Interviewer: What chemical problem does this site pose?

Designer: The target, a Malvaceae protein of the disease resistance family or one domain of it, presents leucines and phenylalanines among charged side chains and backbone polar groups. A binder must cover the greasy surface without leaving buried polar groups unpaired. Every structure and verdict here reflects a computed view of the interface, not an experiment.

Interviewer: The target sequence is: MRGPNIVVSTLCNKCLKLGLRAFNGKKMVCSAECFPKLDSLTLLGLFYLEEWKVDEGAMPTLRHLEIENCRKLKMLPDGLRFITTLRYLKIERMPMAFQDKLVEGGEDFYKVQHVPSIILPTVYLSYDP

The starting 72-residue minibinder is: MDEYEKELKVFEEKVKEGNLNEDETAELYFIFAALVTIYEKKGREEELLKIFKSMTAKEIKKMFIEMQRNLN

Computed backbone of the complex, before any changes:
């Protein structure tokens, strides 16, 4: 999807997609009490989001997480390591510094090493033969 | 003033009245975003505004948690 300035917030029965129009804060917190049945969370173009905190026990049934174009988000929340139900993580249009933390050896890798499918943008290597 | 702006203004007042710490406040704005999304999809923004006017921040959070627990 190539519509970076049009942000749509949606919530299906167990899916939540948040865009700038619904959430424009610098800090997002998810405690253990909220979203006990959420399956899918999408954070799309949250241009002011800098810090995301996820408490242990939060989103205990979460299976899919997508984060796209959240340009100021510094790191993944530590609490993702407790979401053992997470099966799919997609990262797109994030700063290189953010993505570098998620590869093996990066400081955020331990937060998501349990996730079977992690989708990061392909690094395109050019070479001169 | 559109419905979103009315809802945000009332909600901000409730957060201030709650005298909450930074993390509690941040969570309430996450809950606000989710509630606005739900009610906008249903076309029931006026109902959400009435809810915000009639409840404290803690009550709004409790209502949201109950709503989320009752999903099938």
């Amino acid at each position: 999807m190539r519509g970076p300035n049009i942000v749509v917030s949606t919530l299906c029965n167990k899916c939540l997609k948040l865009g700038l129009r619904a959430f424009n804060g610098k800090k997002m917190v998810c405690s253990a009490e909220c979203f006990p049945k959420l399956d899918s969370l999408t954070l799309l173009g949250l241009f002011y989001l800098e810090e995301w905190k996820v408490d242990e026990g939060a989103m205990p049934t979460l299976r899919h997480l997508e984060i796209e174009n959240c340009r100021k988000l510094k790191m993944l929340p530590d609490g993702l390591r407790f979401i053992t139900t997470l099966r799919y993580l997609k990262i797109e249009r994030m700063p290189m510094a953010f993505q570098d933390k998620l590869v093996e050896g990066g400081e955020d890798f331990y937060k998501v090493q349990h996730v079977p499918s992690i989708i990061l943008p392909t690094v395109y290597l050019s070479y001169d033969p | 003033m559109d419905e979103y702006e009315k809802e945000l203004k009332v909600f901000e007042e409730k957060v201030k009245e709650g005298n909450l710490n930074e993390d509690e406040t941040a969570e309430l704005y996450f809950i606000f975003a989710a509630l606005v999304t739900i009610y906008e999809k249903k076309g029931r923004e006026e109902e959400l505004l009435k809810i915000f006017k009639s409840m404290t921040a803690k009550e709004i959070k409790k209502m949201f948690i109950e709503m989320q627990r009752n999903l099938n």

I need something at least as good. Does E22M, E27D, F64A clear that bar?

Designer: No, it is predicted to fall far short, with no reliable pose. In binder helix 2, Glu22 pairs with target Lys27 and Glu27 hydrogen-bonds to target Ser31, while Phe64 in helix 4 rests on target Phe35. All three anchors change together, so none takes the blame alone.

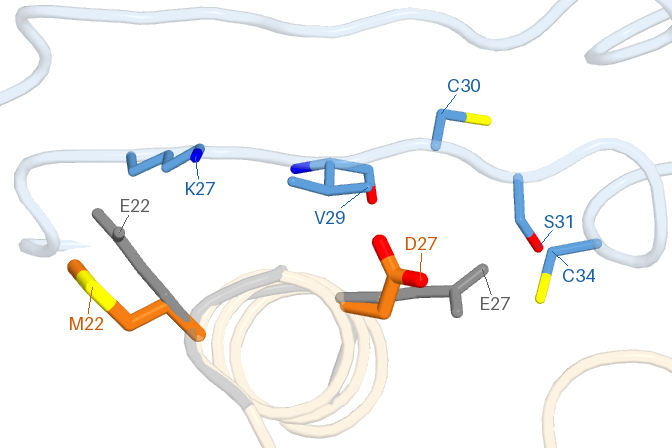
E27D and E22M laid onto the earlier pose, with old side chains gray, new ones orange, and target residues, including Lys27, Val29 and Ser31, blue. The close-ups each come from a single predicted structure, whose polar contacts are dashed; the text follows the consensus of the predictions, so the two can differ.

Interviewer: Rate L8R with E27N.

Designer: Beneficial, the prediction says, and it becomes the running best. Leu8 in binder helix 1 has no steady partner, whereas arginine reaches the backbone of target Arg21 and Ala22. Binder Asn27 keeps a hydrogen bond to target Ser31 and shifts its backbone bond to target Val29. Both new side chains can donate to carbonyls, which plausibly helps, though neither is tested alone.

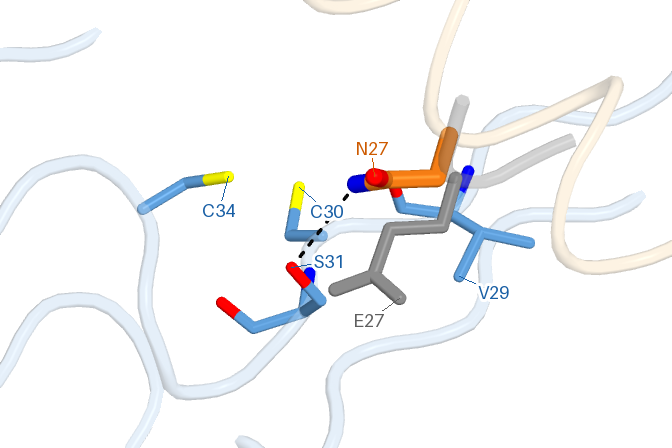
E27N beside target Val29, Cys30, Ser31 and Cys34.

Interviewer: Claim: R8T, D23W, V36W beats the running best. Agree?

Designer: Disagree; predicted binding is far worse, and the placement is uncertain. The mutations remove Arg8's reach and Asp23's salt bridges to target Lys27 and Lys53. They also put a bulky ring where binder Val36 meets target Ala22.

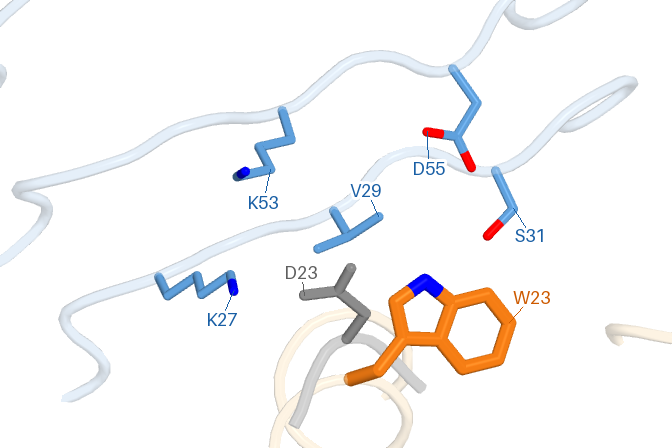
D23W near target Lys27, Val29 and Lys53.

Interviewer: Briefly: K41R plus K42Q, and binding?

Designer: No real predicted effect, so neither is kept. In binder helix 2, Lys41 only grazes the target, while Arg41 hydrogen-bonds to the backbone of target Cys12 and Cys15. Gln42 largely gives up Lys42's contact with target Leu11. Gain and loss may cancel.

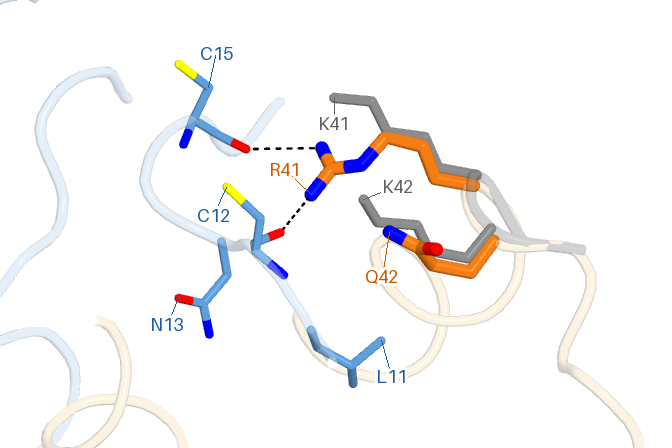
K41R and K42Q near target Leu11, Cys12 and Cys15.

Interviewer: Does E22R, I31L, I38L at least match the running best?

Designer: No, it is modelled far below, with no dependable pose. Arginine replaces the acid facing target Lys27, probably turning attraction into repulsion. The leucines also reshape the binder where it meets target Cys34 and Asn13.

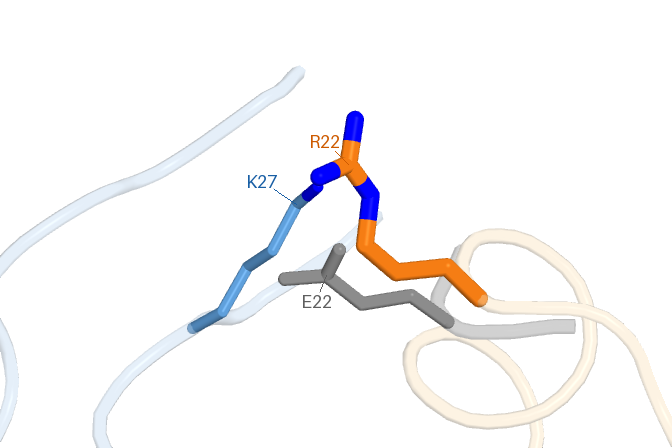
E22R laid onto the earlier pose beside target Lys27.

Interviewer: How do you rate I51L with Q68K?

Designer: Very harmful, by prediction. Binder Gln68 lies against target Pro36, but Lys68 bonds to target Ser31 instead. Position 51 in helix 3 goes from grazing target Val8 to touching Gly3. The pose shifts, shedding contacts with target Val29, Cys34 and Leu11, and the new ones apparently don't compensate.

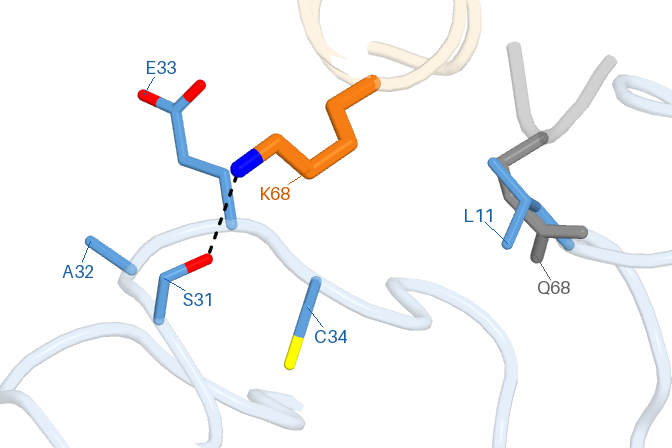
Q68K near target Ser31 and Glu33, with the old binder laid onto the new pose.

Interviewer: Suppose I claim F30Y with L71F is an improvement.

Designer: I disagree; it is expected to bind far worse. Binder Tyr30 keeps Phe30's target neighbours, Leu18, Met28, Cys30 and Phe35, and tail position 71 stays marginal. Burying a hydroxyl in that greasy patch may be costly. Binder Arg8 also loses its backbone bonds.

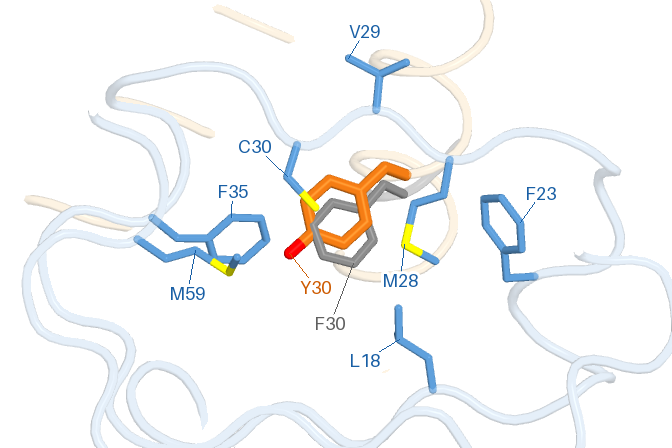
F30Y among target Leu18, Met28, Cys30 and Phe35.

Interviewer: In brief, what do E22G and K41L do to binding?

Designer: They impair it, in the prediction. Glycine drops the salt bridge to target Lys27 and generally weakens helices. Binder Leu41 settles against target Thr10 and Leu11, but the pose moves and Arg8's backbone bonds disappear.

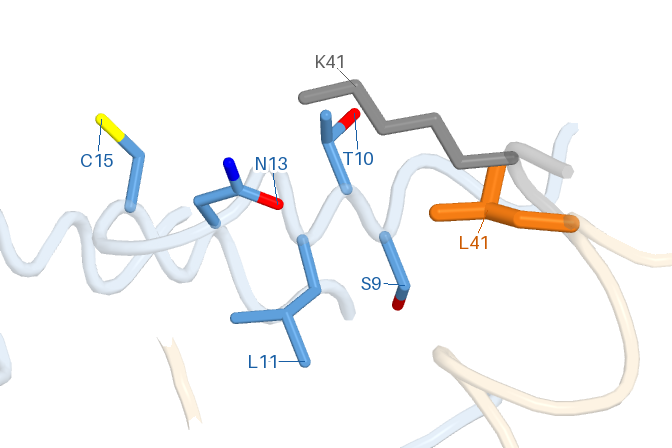
K41L near target Thr10 and Leu11.

Interviewer: Is E22D with A33D at least as good as the running best?

Designer: No, it is predicted to be far worse, without a trustworthy pose. Binder Ala33 nestles against target Leu18, Ala22 and Phe23, probably a poor place for a charge. Asp22 remains acidic but has less reach toward target Lys27.

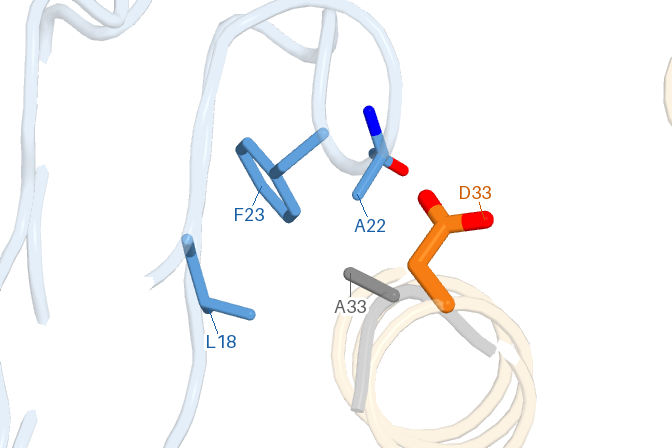
A33D laid onto the earlier pose against target Leu18, Ala22 and Phe23.

Interviewer: Rate F30T, Y39I, F64W.

Designer: Harmful, as modelled. Binder Thr30 gains a backbone bond to target Val29 but loses the ring's contacts with target Leu18 and Cys30. Ile39 loses Tyr39's contact with target Leu11. Trp64 stays on target Phe35 and bonds to the Cys34 backbone. The added hydrogen bonds seem not to repay the lost packing.

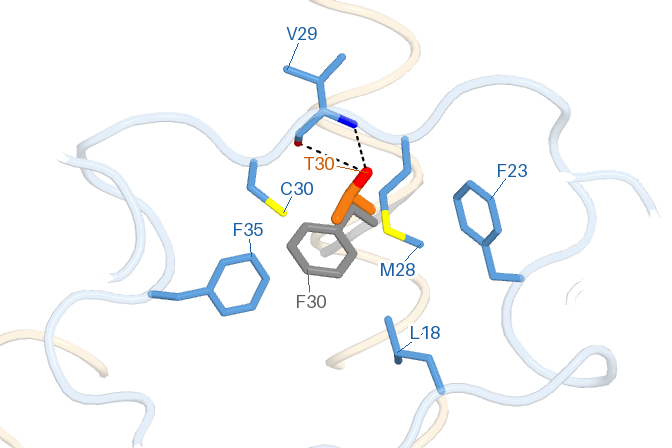
F30T among target Leu18, Met28, Val29 and Phe35.

Interviewer: Claim: R8Q, Y29H, A33M binds better. Agree?

Designer: Disagree; it is computed to be far worse, with no settled placement. Glutamine lacks Arg8's charge and length, and methionine may overfill Ala33's space. Binder Tyr29 only brushes target Phe23, so its part is unclear.

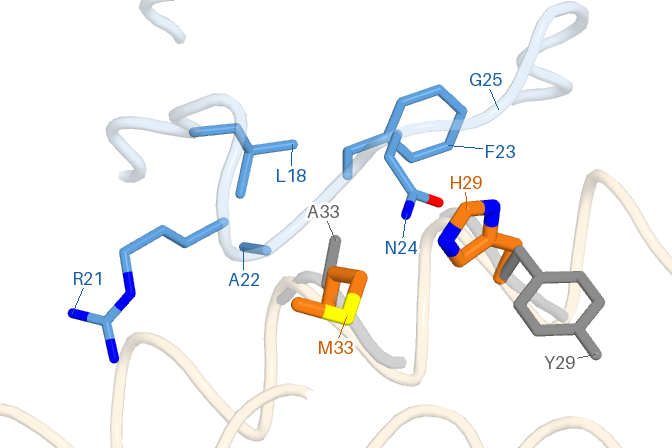
A33M and Y29H laid onto the earlier pose near target Leu18, Ala22 and Phe23.

Interviewer: Briefly: F32Y, K61E, N72A?

Designer: They impair predicted binding. Lys61 in binder helix 4 pairs with target Glu33, and glutamate loses that contact, plausibly through repulsion. Binder positions 32 and 72 are marginal before and after, while Arg8 again loses its backbone bonds.

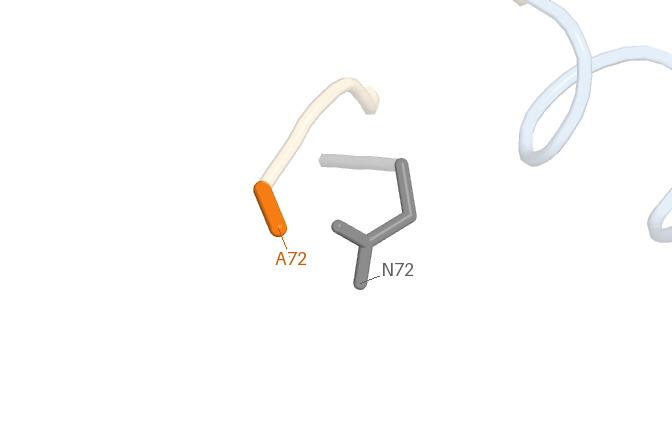
N72A, with the old binder laid onto the new pose and no target residue near enough to draw.

Interviewer: Does Y4F, D23Y, N27Y clear the bar?

Designer: No, the prediction falls far short and gives no reliable pose. Large rings replace binder Asp23 and Asn27, which supply salt bridges and close hydrogen bonds, so crowding and lost pairing are both plausible. Binder Tyr4, against target Arg21 and Ala22, loses its hydroxyl.

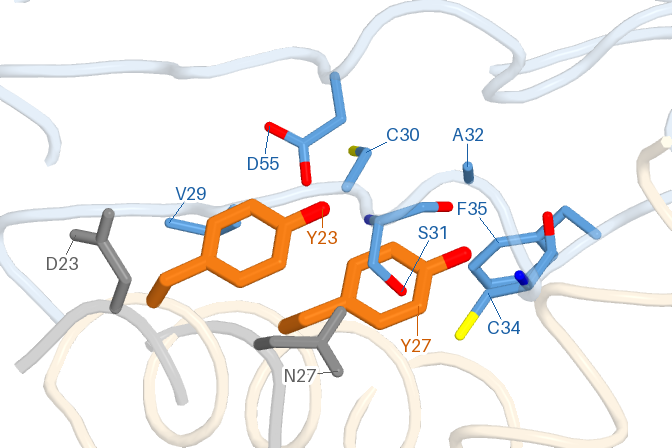
N27Y and D23Y laid onto the earlier pose near target Val29, Ser31 and Asp55.

Interviewer: Your rating for Y4E, A33T, T37Q?

Designer: Very harmful, by prediction, and the pose is uncertain. Branched threonine may crowd binder position 33, and glutamine lengthens the side chain facing target Leu16. The binder also gives up Tyr4's ring, and these effects can't be separated.

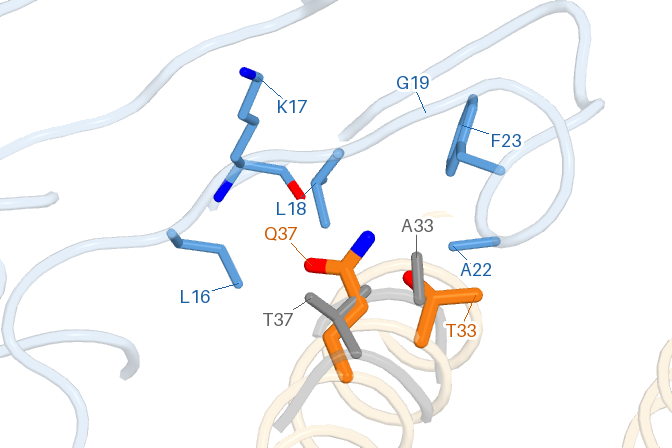
T37Q and A33T laid onto the earlier pose near target Leu16, Leu18 and Phe23.

Interviewer: Agree or disagree: D23Q, I51V, F64M beats the running best.

Designer: Disagree; modelled binding is far worse. Neutral Gln23 loses the salt bridges to target Lys27 and Lys53, and Met64 fails to hold target Phe35 as the ring does. Those losses probably outweigh that of Ile51's faint contact with target Val8.

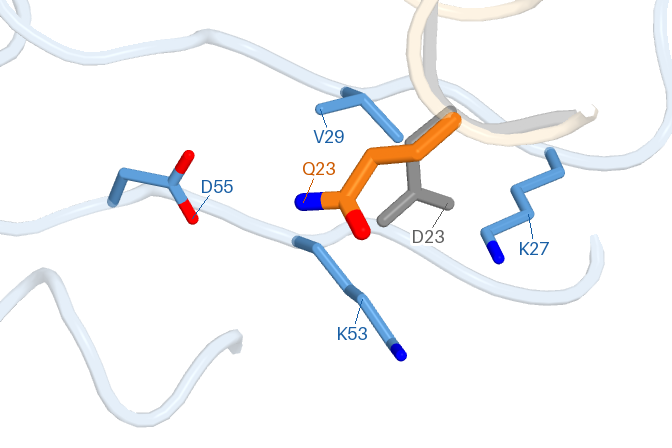
D23Q near target Lys27, Val29 and Lys53.

Interviewer: Briefly: T37V plus K42A?

Designer: They impair binding, as computed. Binder Val37 sits on target Leu16 just as threonine does, while Ala42 loses lysine's contact with target Leu11. Trimming the lysine may be the cost, but the contacts don't settle it.

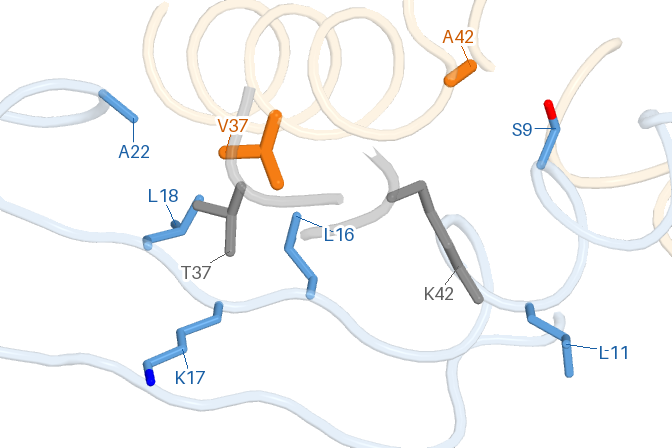
T37V and K42A near target Leu11 and Leu16.

Interviewer: Does E12K, T37V, K41R clear the bar?

Designer: Yes, it is predicted to surpass it, and all three carry forward. Binder Val37 offers target Leu16 a methyl in place of a hydroxyl, and Arg41 again bonds to the backbone of target Cys12 and Cys15. Both previously came with mutations of Lys42, so keeping that lysine may matter, although its Leu11 contact disappears here too. Binder position 12 has no steady contact either way, but could act indirectly.

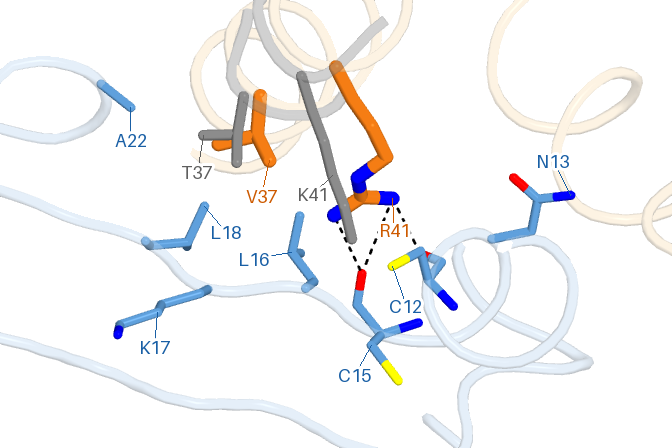
T37V and K41R near target Cys12, Cys15 and Leu16.

Interviewer: Rate A26I with V36I.

Designer: Very harmful, the prediction says, with no dependable pose. Binder Ala26 fits against target Lys27 and Val29, and Val36 against target Ala22. Enlarging both may prop helix 2 off the surface.

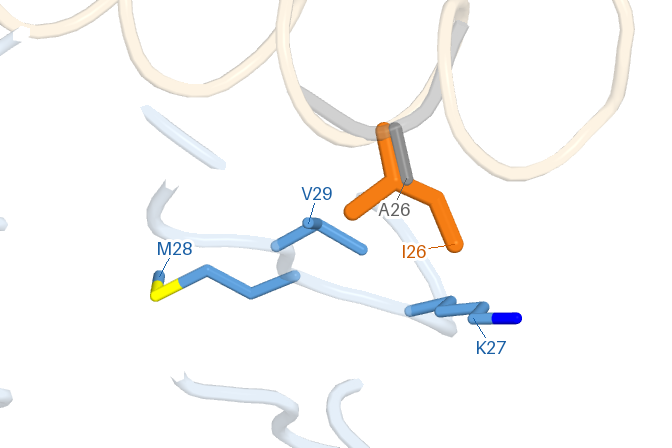
A26I laid onto the earlier pose against target Lys27, Met28 and Val29.

Interviewer: Which design comes out best overall?

Designer: The one carrying L8R, E12K, E27N, T37V and K41R. It is predicted to bind far better than the start, with a confidently modelled interface.

Its sequence is: MDEYEKERKVFKEKVKEGNLNEDETANLYFIFAALVVIYERKGREEELLKIFKSMTAKEIKKMFIEMQRNLN

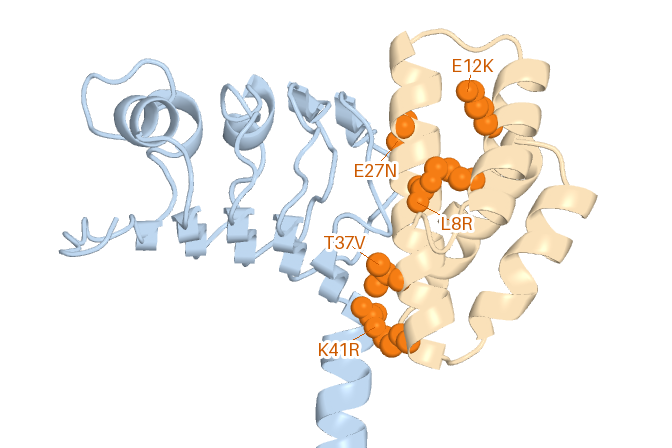
The final complex, with the target pale blue, the binder pale orange and side chains that differ from the start as orange spheres.

Interviewer: What does this target want from a binder?

Designer: The predictions favor a close-fitting helix 2, with Phe30 on the hydrophobic patch, small alanines at 26 and 33, and valines at 36 and 37, supported by Phe64 on target Phe35. Around that core they favor complementary charges: binder Glu22 and Asp23 facing the target's lysines, and Lys61 facing target Glu33. Binder Arg8, Asn27 and Arg41 supply hydrogen bonds to the target backbone.

Because the mutations come in groups, each preference is an inference. Still, the predictions argue against removing or reversing those charges, adding bulk at binder positions 23, 26, 27, 33 or 36, making 30 or 33 polar, and giving up the rings at 30 and 64.